The starting design is an antibody Fv modelled against a ParB N-terminal domain-containing protein from Rhodospirillales. All structures and outcomes here are computed, so experiments might show different effects on binding.

Target: MKTIDIAIEEIYVPVKSKKNADDARVEAAAEGYIETGKIIPVRVRHDGKRYVLVNGVNRLAALKALGEETITAFLVRAVQH

Starting design: VH: EVQLQQSGAELVRPGALVKLSCKASGFTITRYNTHWVKQRPEQGLEWIGRINPKRGVVIYDPKFQGKASITADTSSNTAYLQLSSLTSEDTAVYYCARREVLSGRNAFAYWGQGTSVTVSS VL: DIQMTQSPASLSVSVGETVTITCRASENIDNRLAWYQQKQGKSPQLLVYAASNLADGVPSRFSGSGSGTQYSLKINSLQSEDFGNYYCQHSGNSLPLTFGGGTKLEIK

Folding the sequences together gives this model.
């Protein structure tokens, strides 16, 4: 599956996904990224207007906290295939 | 026009400290990360690290931890690279650079002119 | 770290010839590859982004190609102003960011 790099400011985070954020997991993801230079790509979909986060709220929050400009993502199709 | 203007050449002694500057024009440094790159003739280009001036967050290549300190002054639109405990290995040209991230480019489209640092006894 | 292996280290060629420089990544980088030109005494300048897209103002005799771990920069009909150093770079979010060792292009 191909990945793309997306400006973090272009990703909409649904309210439900924000509720799943966990500070300890955010901190762990940030530490892992600093240590290894790698992070598992998040999953986004495009709804015709914007990128919408499907999976990876803690990883996205980690890169935001670290001040990254972009994040690597899998572009997935809508749930109804 | 986006420009990165770096400070002038430095001739310094081993063990000293030097602070290099990178003044941005044509954009505000709080909107983009500023990266620093070292170039020794036979070592090629080495990424040192970068700062997000808005958040104040710095990430370094581990090999430069303790050697390099990256800071920024948002009021003067200037990023800085400080090098400590200088040795002959630090003799190099140092560049600041900014990425272009629009349309998935994610590449160093903008470079300063470079600052030569010579460490000699 | 993603290592970038660039070859050849140097080339001596005549004006009008076609040159190919290669860059191999230690893992798949999904076209997150940039090419830079650096002339003597100057800073690097972006030539190619995302493996195959020319930066603004770059002559069409330059082209980038490749995928996965294997990438190339091609210069058709070499001009005298093309001599200098060329570097590939993995341009993704994997840190540290890394550059190829460089290719010195000398014109005979």

Numbering runs sequentially along each chain, with no antibody scheme. Binder residues carry the prefix VH or VL.

VH sits where a target helix ends and turns into the loop from G67 to E69. VH N33, R50, N52 and R55 hydrogen-bond to the backbone there, and VH R50 forms a salt bridge with target E68. On a neighbouring strand, VL D30 and R32 meet target T3, while VL R32 and VH N106 meet D5. VL N93 and L95 lie by target Y33, and VL E27 pairs with target K38.

## Mutant 1: VL S94Y

VL S94Y is expected to enhance affinity. The small CDR-L3 serine only grazes target G37 and K38, whereas tyrosine rests against K38. A lysine's long hydrocarbon stem makes a good partner for an aromatic ring, which may explain the gain. This mutant becomes the parent sequence.

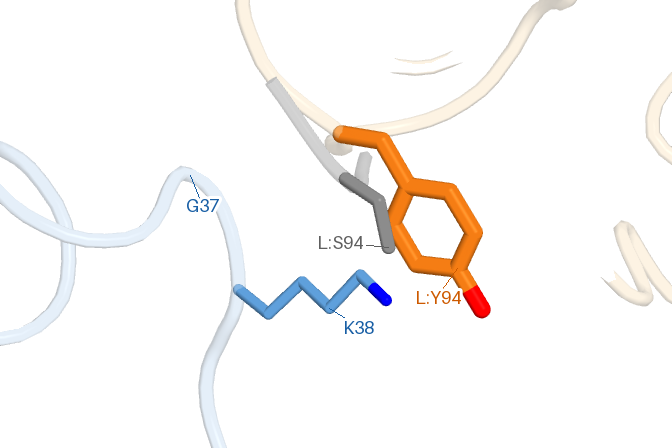
VL S94Y beside target G37 and K38, with the old side chain gray, the new one orange and target residues blue. Here and below, any dashes link polar atoms that lie close in one sampled model; the text follows the consensus of the predictions, so the two can differ.

## Mutant 2: VH N33Y

VH N33Y is predicted to be deleterious. The CDR-H1 asparagine hydrogen-bonds to the backbone of target G67. Tyrosine trades that bond for contact with E68, and VH R50, N52 and R55 lose their original backbone bonds too. New contacts form, but the ring probably disturbs a closely fitted network. The swap is dropped.

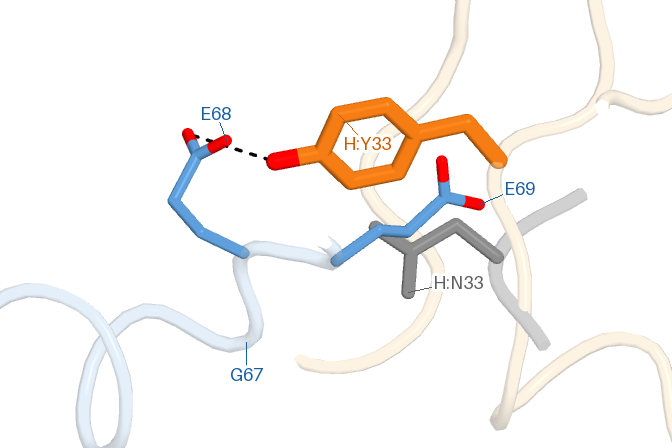
VH N33Y with target G67, E68 and E69.

## Mutant 3: VL R32Y

VL R32Y ranks far lower than the parent sequence. This CDR-L1 arginine hydrogen-bonds to target T3 and forms a salt bridge with D5. The mutant cannot be placed reliably on the target, plausibly because tyrosine offers the aspartate no positive charge.

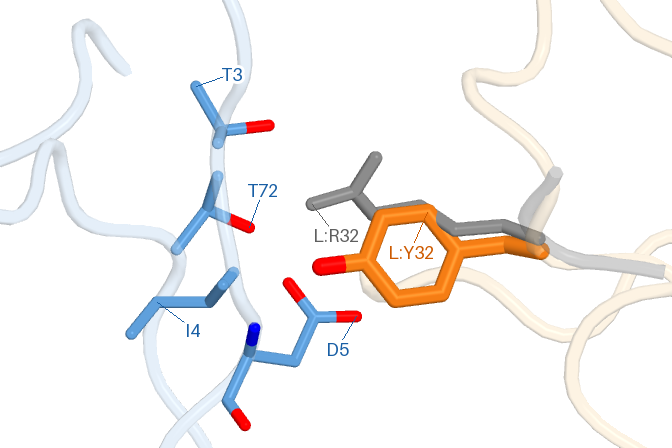
VL R32Y overlaid on the parent pose, near target T3 and D5.

## Mutant 4: VH I59L

VH I59L is predicted to be neutral. In the parent sequence, this CDR-H2 isoleucine leans on target I34, while leucine merely brushes L66 and E68. The I34 contact therefore seems dispensable. With nothing gained, isoleucine stays.

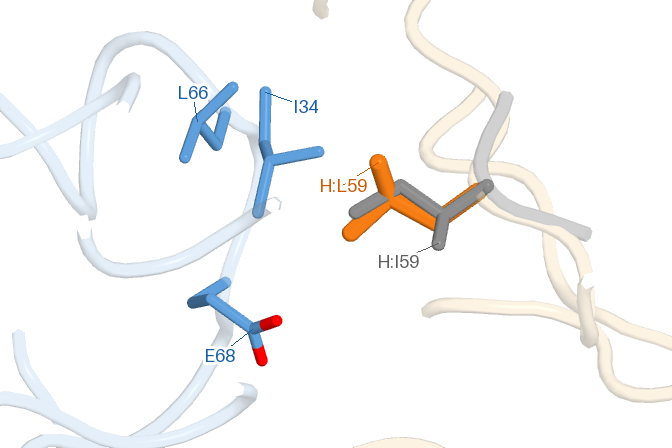
VH I59L with target I34, L66 and E68.

## Mutant 5: VL G92R

VL G92R is expected to hurt. The CDR-L3 glycine lies at the fringe of target D5, but arginine finds no lasting partner, and VL L95 loses its backbone bond to target G37. The bulky side chain may shift the loop. A nearby acid does not guarantee a salt bridge, and glycine is retained.

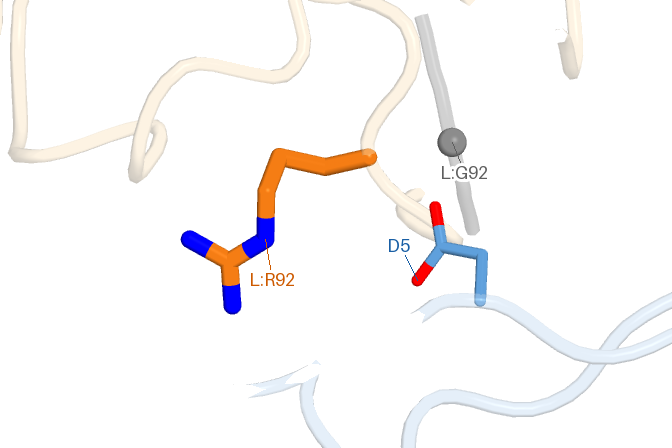
VL G92R near target D5.

## Mutant 6: VH N106L

VH N106L is expected to be a much weaker binder. In the current parent, this CDR-H3 asparagine makes only glancing contact with target D5 and T70. With leucine, no dependable binding mode emerges. A hydrocarbon side chain may crowd these polar groups without offering them hydrogen bonds.

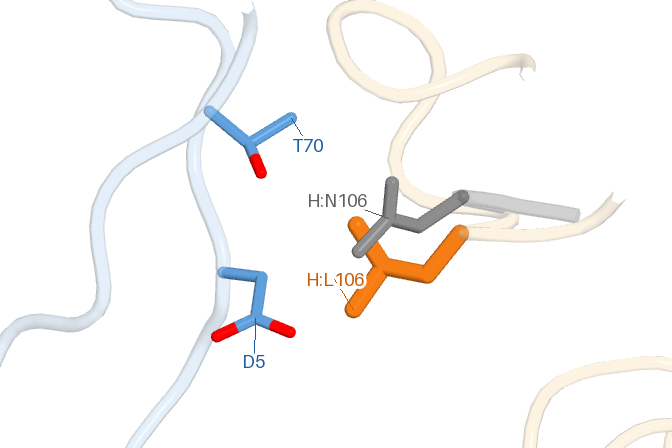
VH N106L superposed on the parent pose, beside target D5 and T70.

## Mutant 7: VL Y94A

VL Y94A is expected to reduce affinity sharply. Alanine removes the ring that lies against target K38, and the placement of the Fv becomes uncertain. Lost packing may contribute, but it does not explain why the starting design manages with a serine, which is also small.

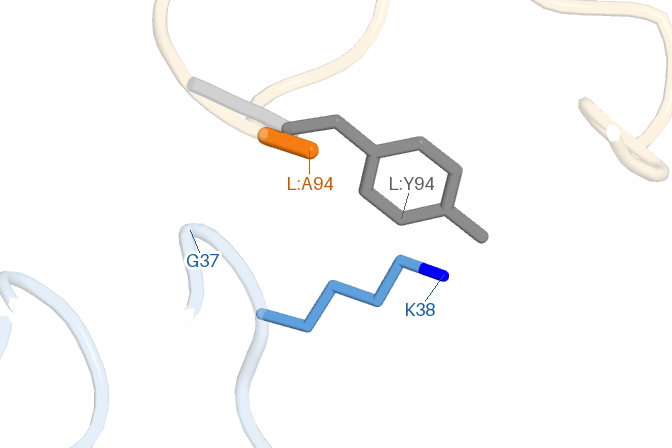
VL Y94A laid onto the parent pose, with target G37 and K38.

## Mutant 8: VL Y94R

VL Y94R ranks lower. Arginine is long enough to keep tyrosine's contact with target K38 and adds one with G37, but it brings a positive charge close to the lysine. Repulsion probably outweighs the packing, and tyrosine remains.

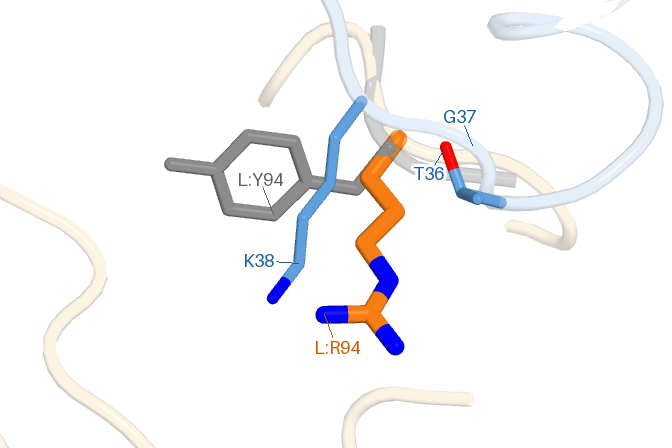
VL Y94R with target T36, G37 and K38.

## Mutant 9: VL R32H

VL R32H is predicted to be strongly deleterious. Histidine can form hydrogen bonds, but it is shorter than arginine and mostly uncharged, so it is unlikely to reproduce the links to target T3 and D5. The model finds no convincing complex.

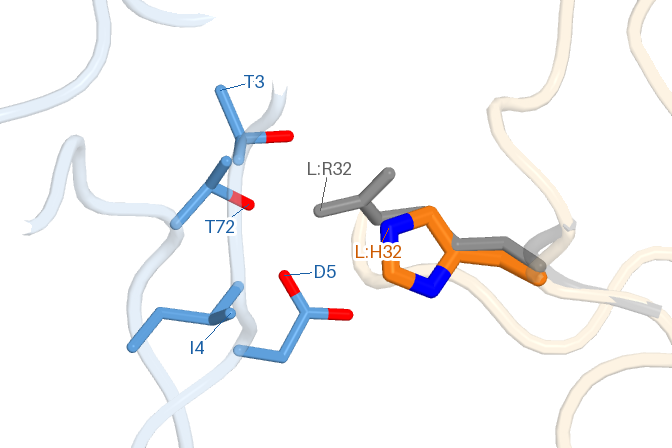
VL R32H set into the parent pose, near target T3 and D5.

## Mutant 10: VH R31L

VH R31L is expected to hurt badly. The CDR-H1 arginine only skirts target E9 and E69, yet leucine leaves the Fv without a well-defined position. Such faint contacts do not explain the loss, although longer-range attraction to the glutamates could matter.

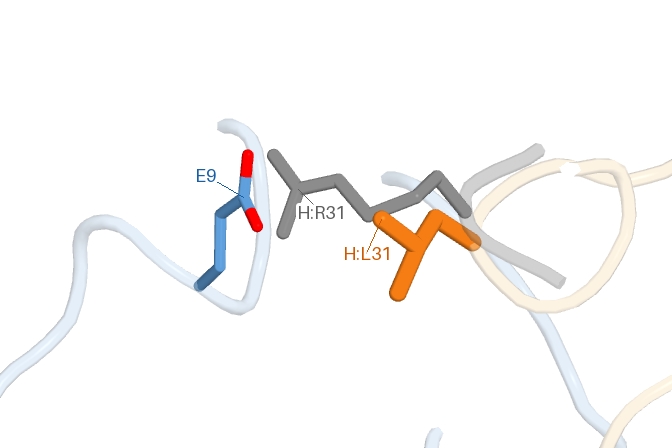
VH R31L overlaid on the parent pose, near target E9.

## Mutant 11: VH I59H

VH I59H is expected to be a weaker binder. Like leucine, histidine gives up target I34 and scarcely meets L66 and E68, so that change alone cannot account for the drop. Here VH R50 also loses its bond to the target L66 backbone, and VL L95 comes away from target Y33. The polar ring may unsettle its neighbours, and the swap is discarded.

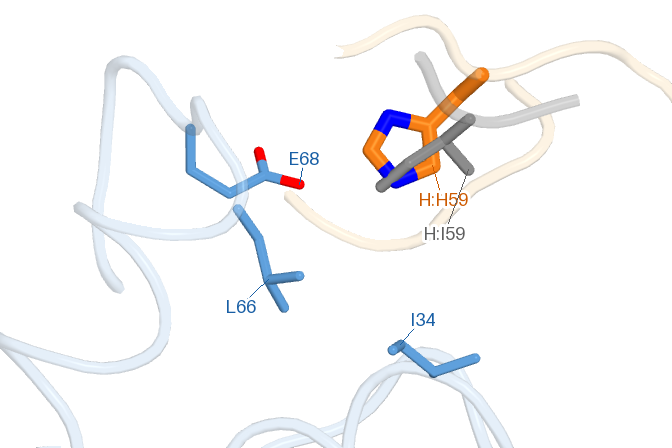
VH I59H with target I34, L66 and E68.

## Mutant 12: VL R32F

VL R32F ranks far lower. Phenylalanine can neither hydrogen-bond to target T3 nor pair with D5, and again no trustworthy arrangement is found. The shared result with tyrosine and histidine suggests that this site needs arginine's charge and reach.

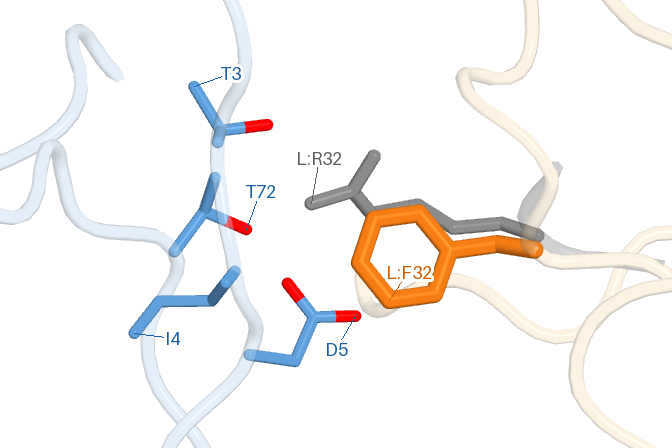
VL R32F superposed on the parent pose, beside target T3 and D5.

## Mutant 13: VL E27L

VL E27L is expected to reduce affinity. The CDR-L1 glutamate forms a salt bridge with target K38, which leucine hardly reaches. The lysine's charged tip appears to be better served by an acid, so glutamate stays.

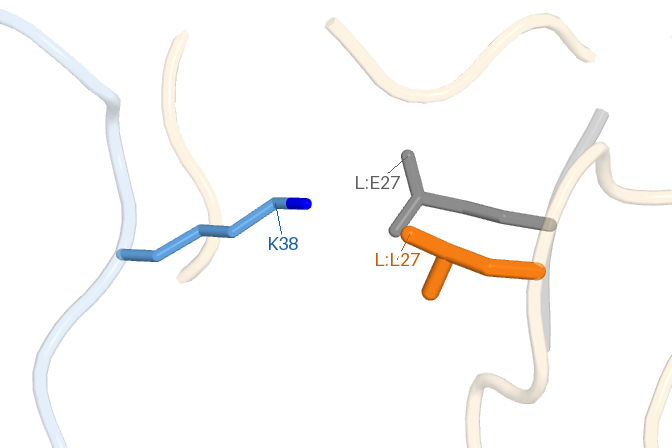
VL E27L beside target K38.

## Mutant 14: VH N106E

VH N106E is predicted to be highly deleterious. The asparagine's light contact with target D5 and T70 gives way to a complex that cannot be modelled with confidence. Glutamate would put a negative charge beside D5, making repulsion a likely cause.

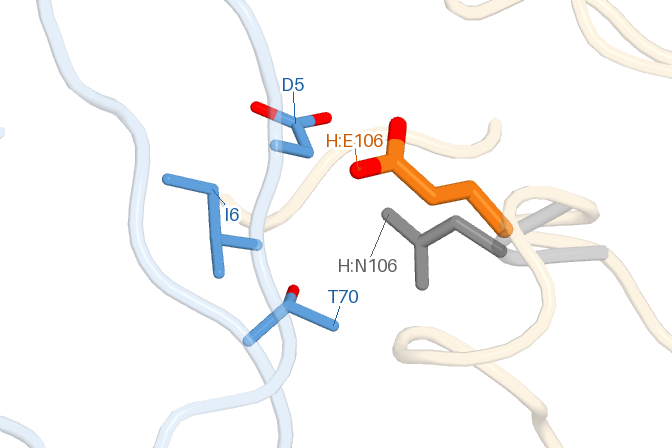
VH N106E laid onto the parent pose, with target D5, I6 and T70.

## Mutant 15: VH N106Q

VH N106Q is expected to help. One methylene longer than asparagine, glutamine hydrogen-bonds to target D5 and T70 and nestles against T70, which VH V101 now leaves. Glutamate has similar reach and leucine is also neutral, so the benefit seems to require an amide that can donate hydrogen bonds and is long enough to do so. The swap joins VL S94Y in the parent sequence.

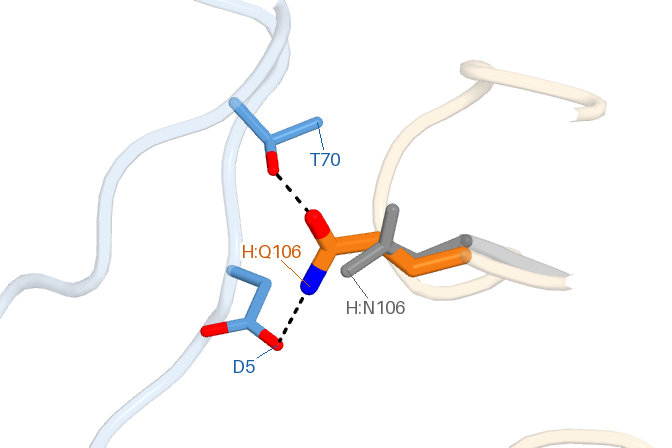
VH N106Q with target D5 and T70.

## Mutant 16: VH R55L

VH R55L is expected to be a stronger binder. The CDR-H2 arginine bonds to the backbone of target K64 and lies against K64 and A65, but its charge sits near that of the lysine. Leucine touches this helix end only lightly. Meanwhile VH V101 regains target T70, and VL N93 and L95 settle against target Y33 and I34, respectively. Relief of repulsion may be worth more than the lost contacts. The swap is carried forward.

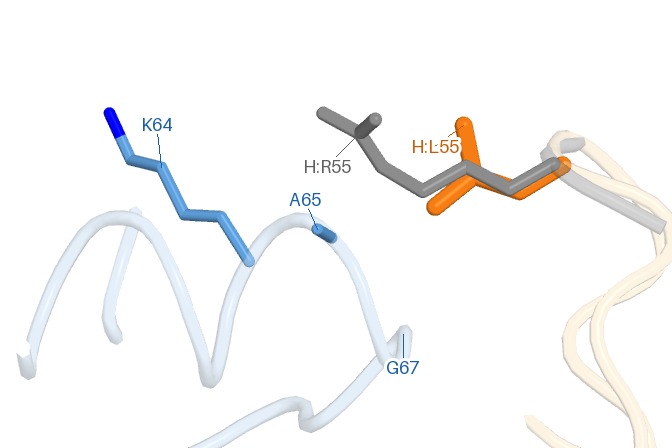
VH R55L with target K64, A65 and G67.

## Mutant 17: VL N93D

VL N93D ranks far below the updated parent sequence. The CDR-L3 asparagine fits against target Y33 and I39 and hydrogen-bonds to the backbone of T70 and T72. Aspartate still bonds to both threonines, but loses that packing and carries a negative charge close to target D5 and E68. Charge is the probable cause, since the shape changes so little.

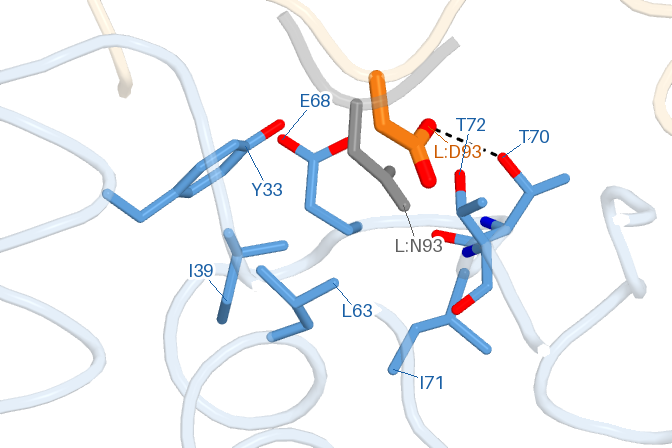
VL N93D among target Y33, I39, E68, T70 and T72.

## Mutant 18: VH N33K

VH N33K is expected to hurt greatly. Lysine keeps the bond to the target G67 backbone and gains a salt bridge with E69, but loses asparagine's backbone bond and packing with E69. As with tyrosine, VH R50 and N52 lose their original backbone bonds. The larger side chain apparently disrupts more than the salt bridge repays, and asparagine is kept.

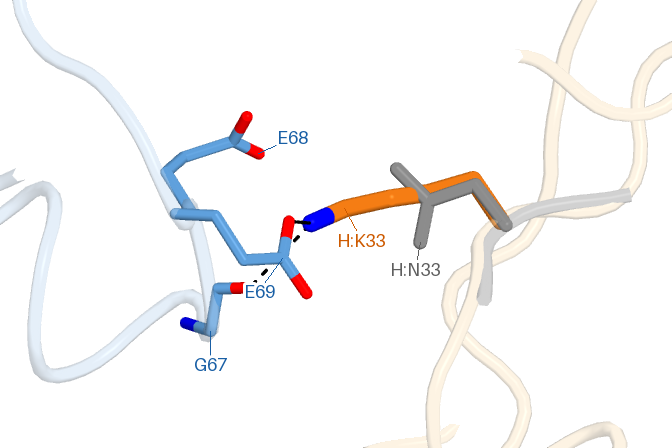
VH N33K near target G67, E68 and E69, with the parent overlaid on the mutant's pose.

## The resulting design

The best design is mutant 16, which carries VL S94Y + VH N106Q + VH R55L. It is expected to be a much stronger binder than the starting design, and its interface is modelled with confidence.

Final design: VH: EVQLQQSGAELVRPGALVKLSCKASGFTITRYNTHWVKQRPEQGLEWIGRINPKLGVVIYDPKFQGKASITADTSSNTAYLQLSSLTSEDTAVYYCARREVLSGRQAFAYWGQGTSVTVSS VL: DIQMTQSPASLSVSVGETVTITCRASENIDNRLAWYQQKQGKSPQLLVYAASNLADGVPSRFSGSGSGTQYSLKINSLQSEDFGNYYCQHSGNYLPLTFGGGTKLEIK

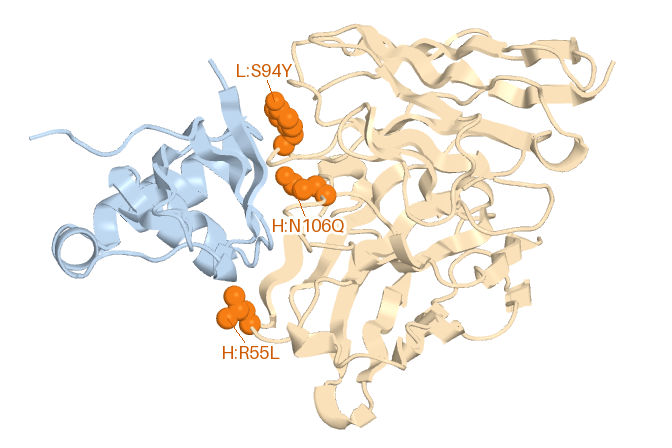
The whole final complex, with the target pale blue, the binder pale orange and side chains that differ from the start as orange spheres.

## What this target wants

The predictions favor neutral amides and well-matched charges around the target's acidic patch. Target D5 and its neighbouring threonines are best met by arginine at VL 32, glutamine at VH 106 and asparagine at VL 93. Rings at VL 32, acids at VH 106 or VL 93, and leucine at VH 106 are all strongly disfavored. The backbone around target G67 suits a compact asparagine at VH 33, which leaves the bonds from VH R50 and N52 intact.

Near the target's lysines, the predictions favor avoiding positive charge. Leucine outranks arginine at VH 55 beside K64. Around K38, glutamate is preferred at VL 27 and tyrosine at VL 94, although the tyrosine's contact is not a steady feature of the final model.

VL L95 supplies hydrophobic contact with target Y33 and I34, and VH 59 accepts isoleucine or leucine better than histidine. VH R31 and VL G92 are best left in place, since even residues with little direct contact can be costly to change in these models.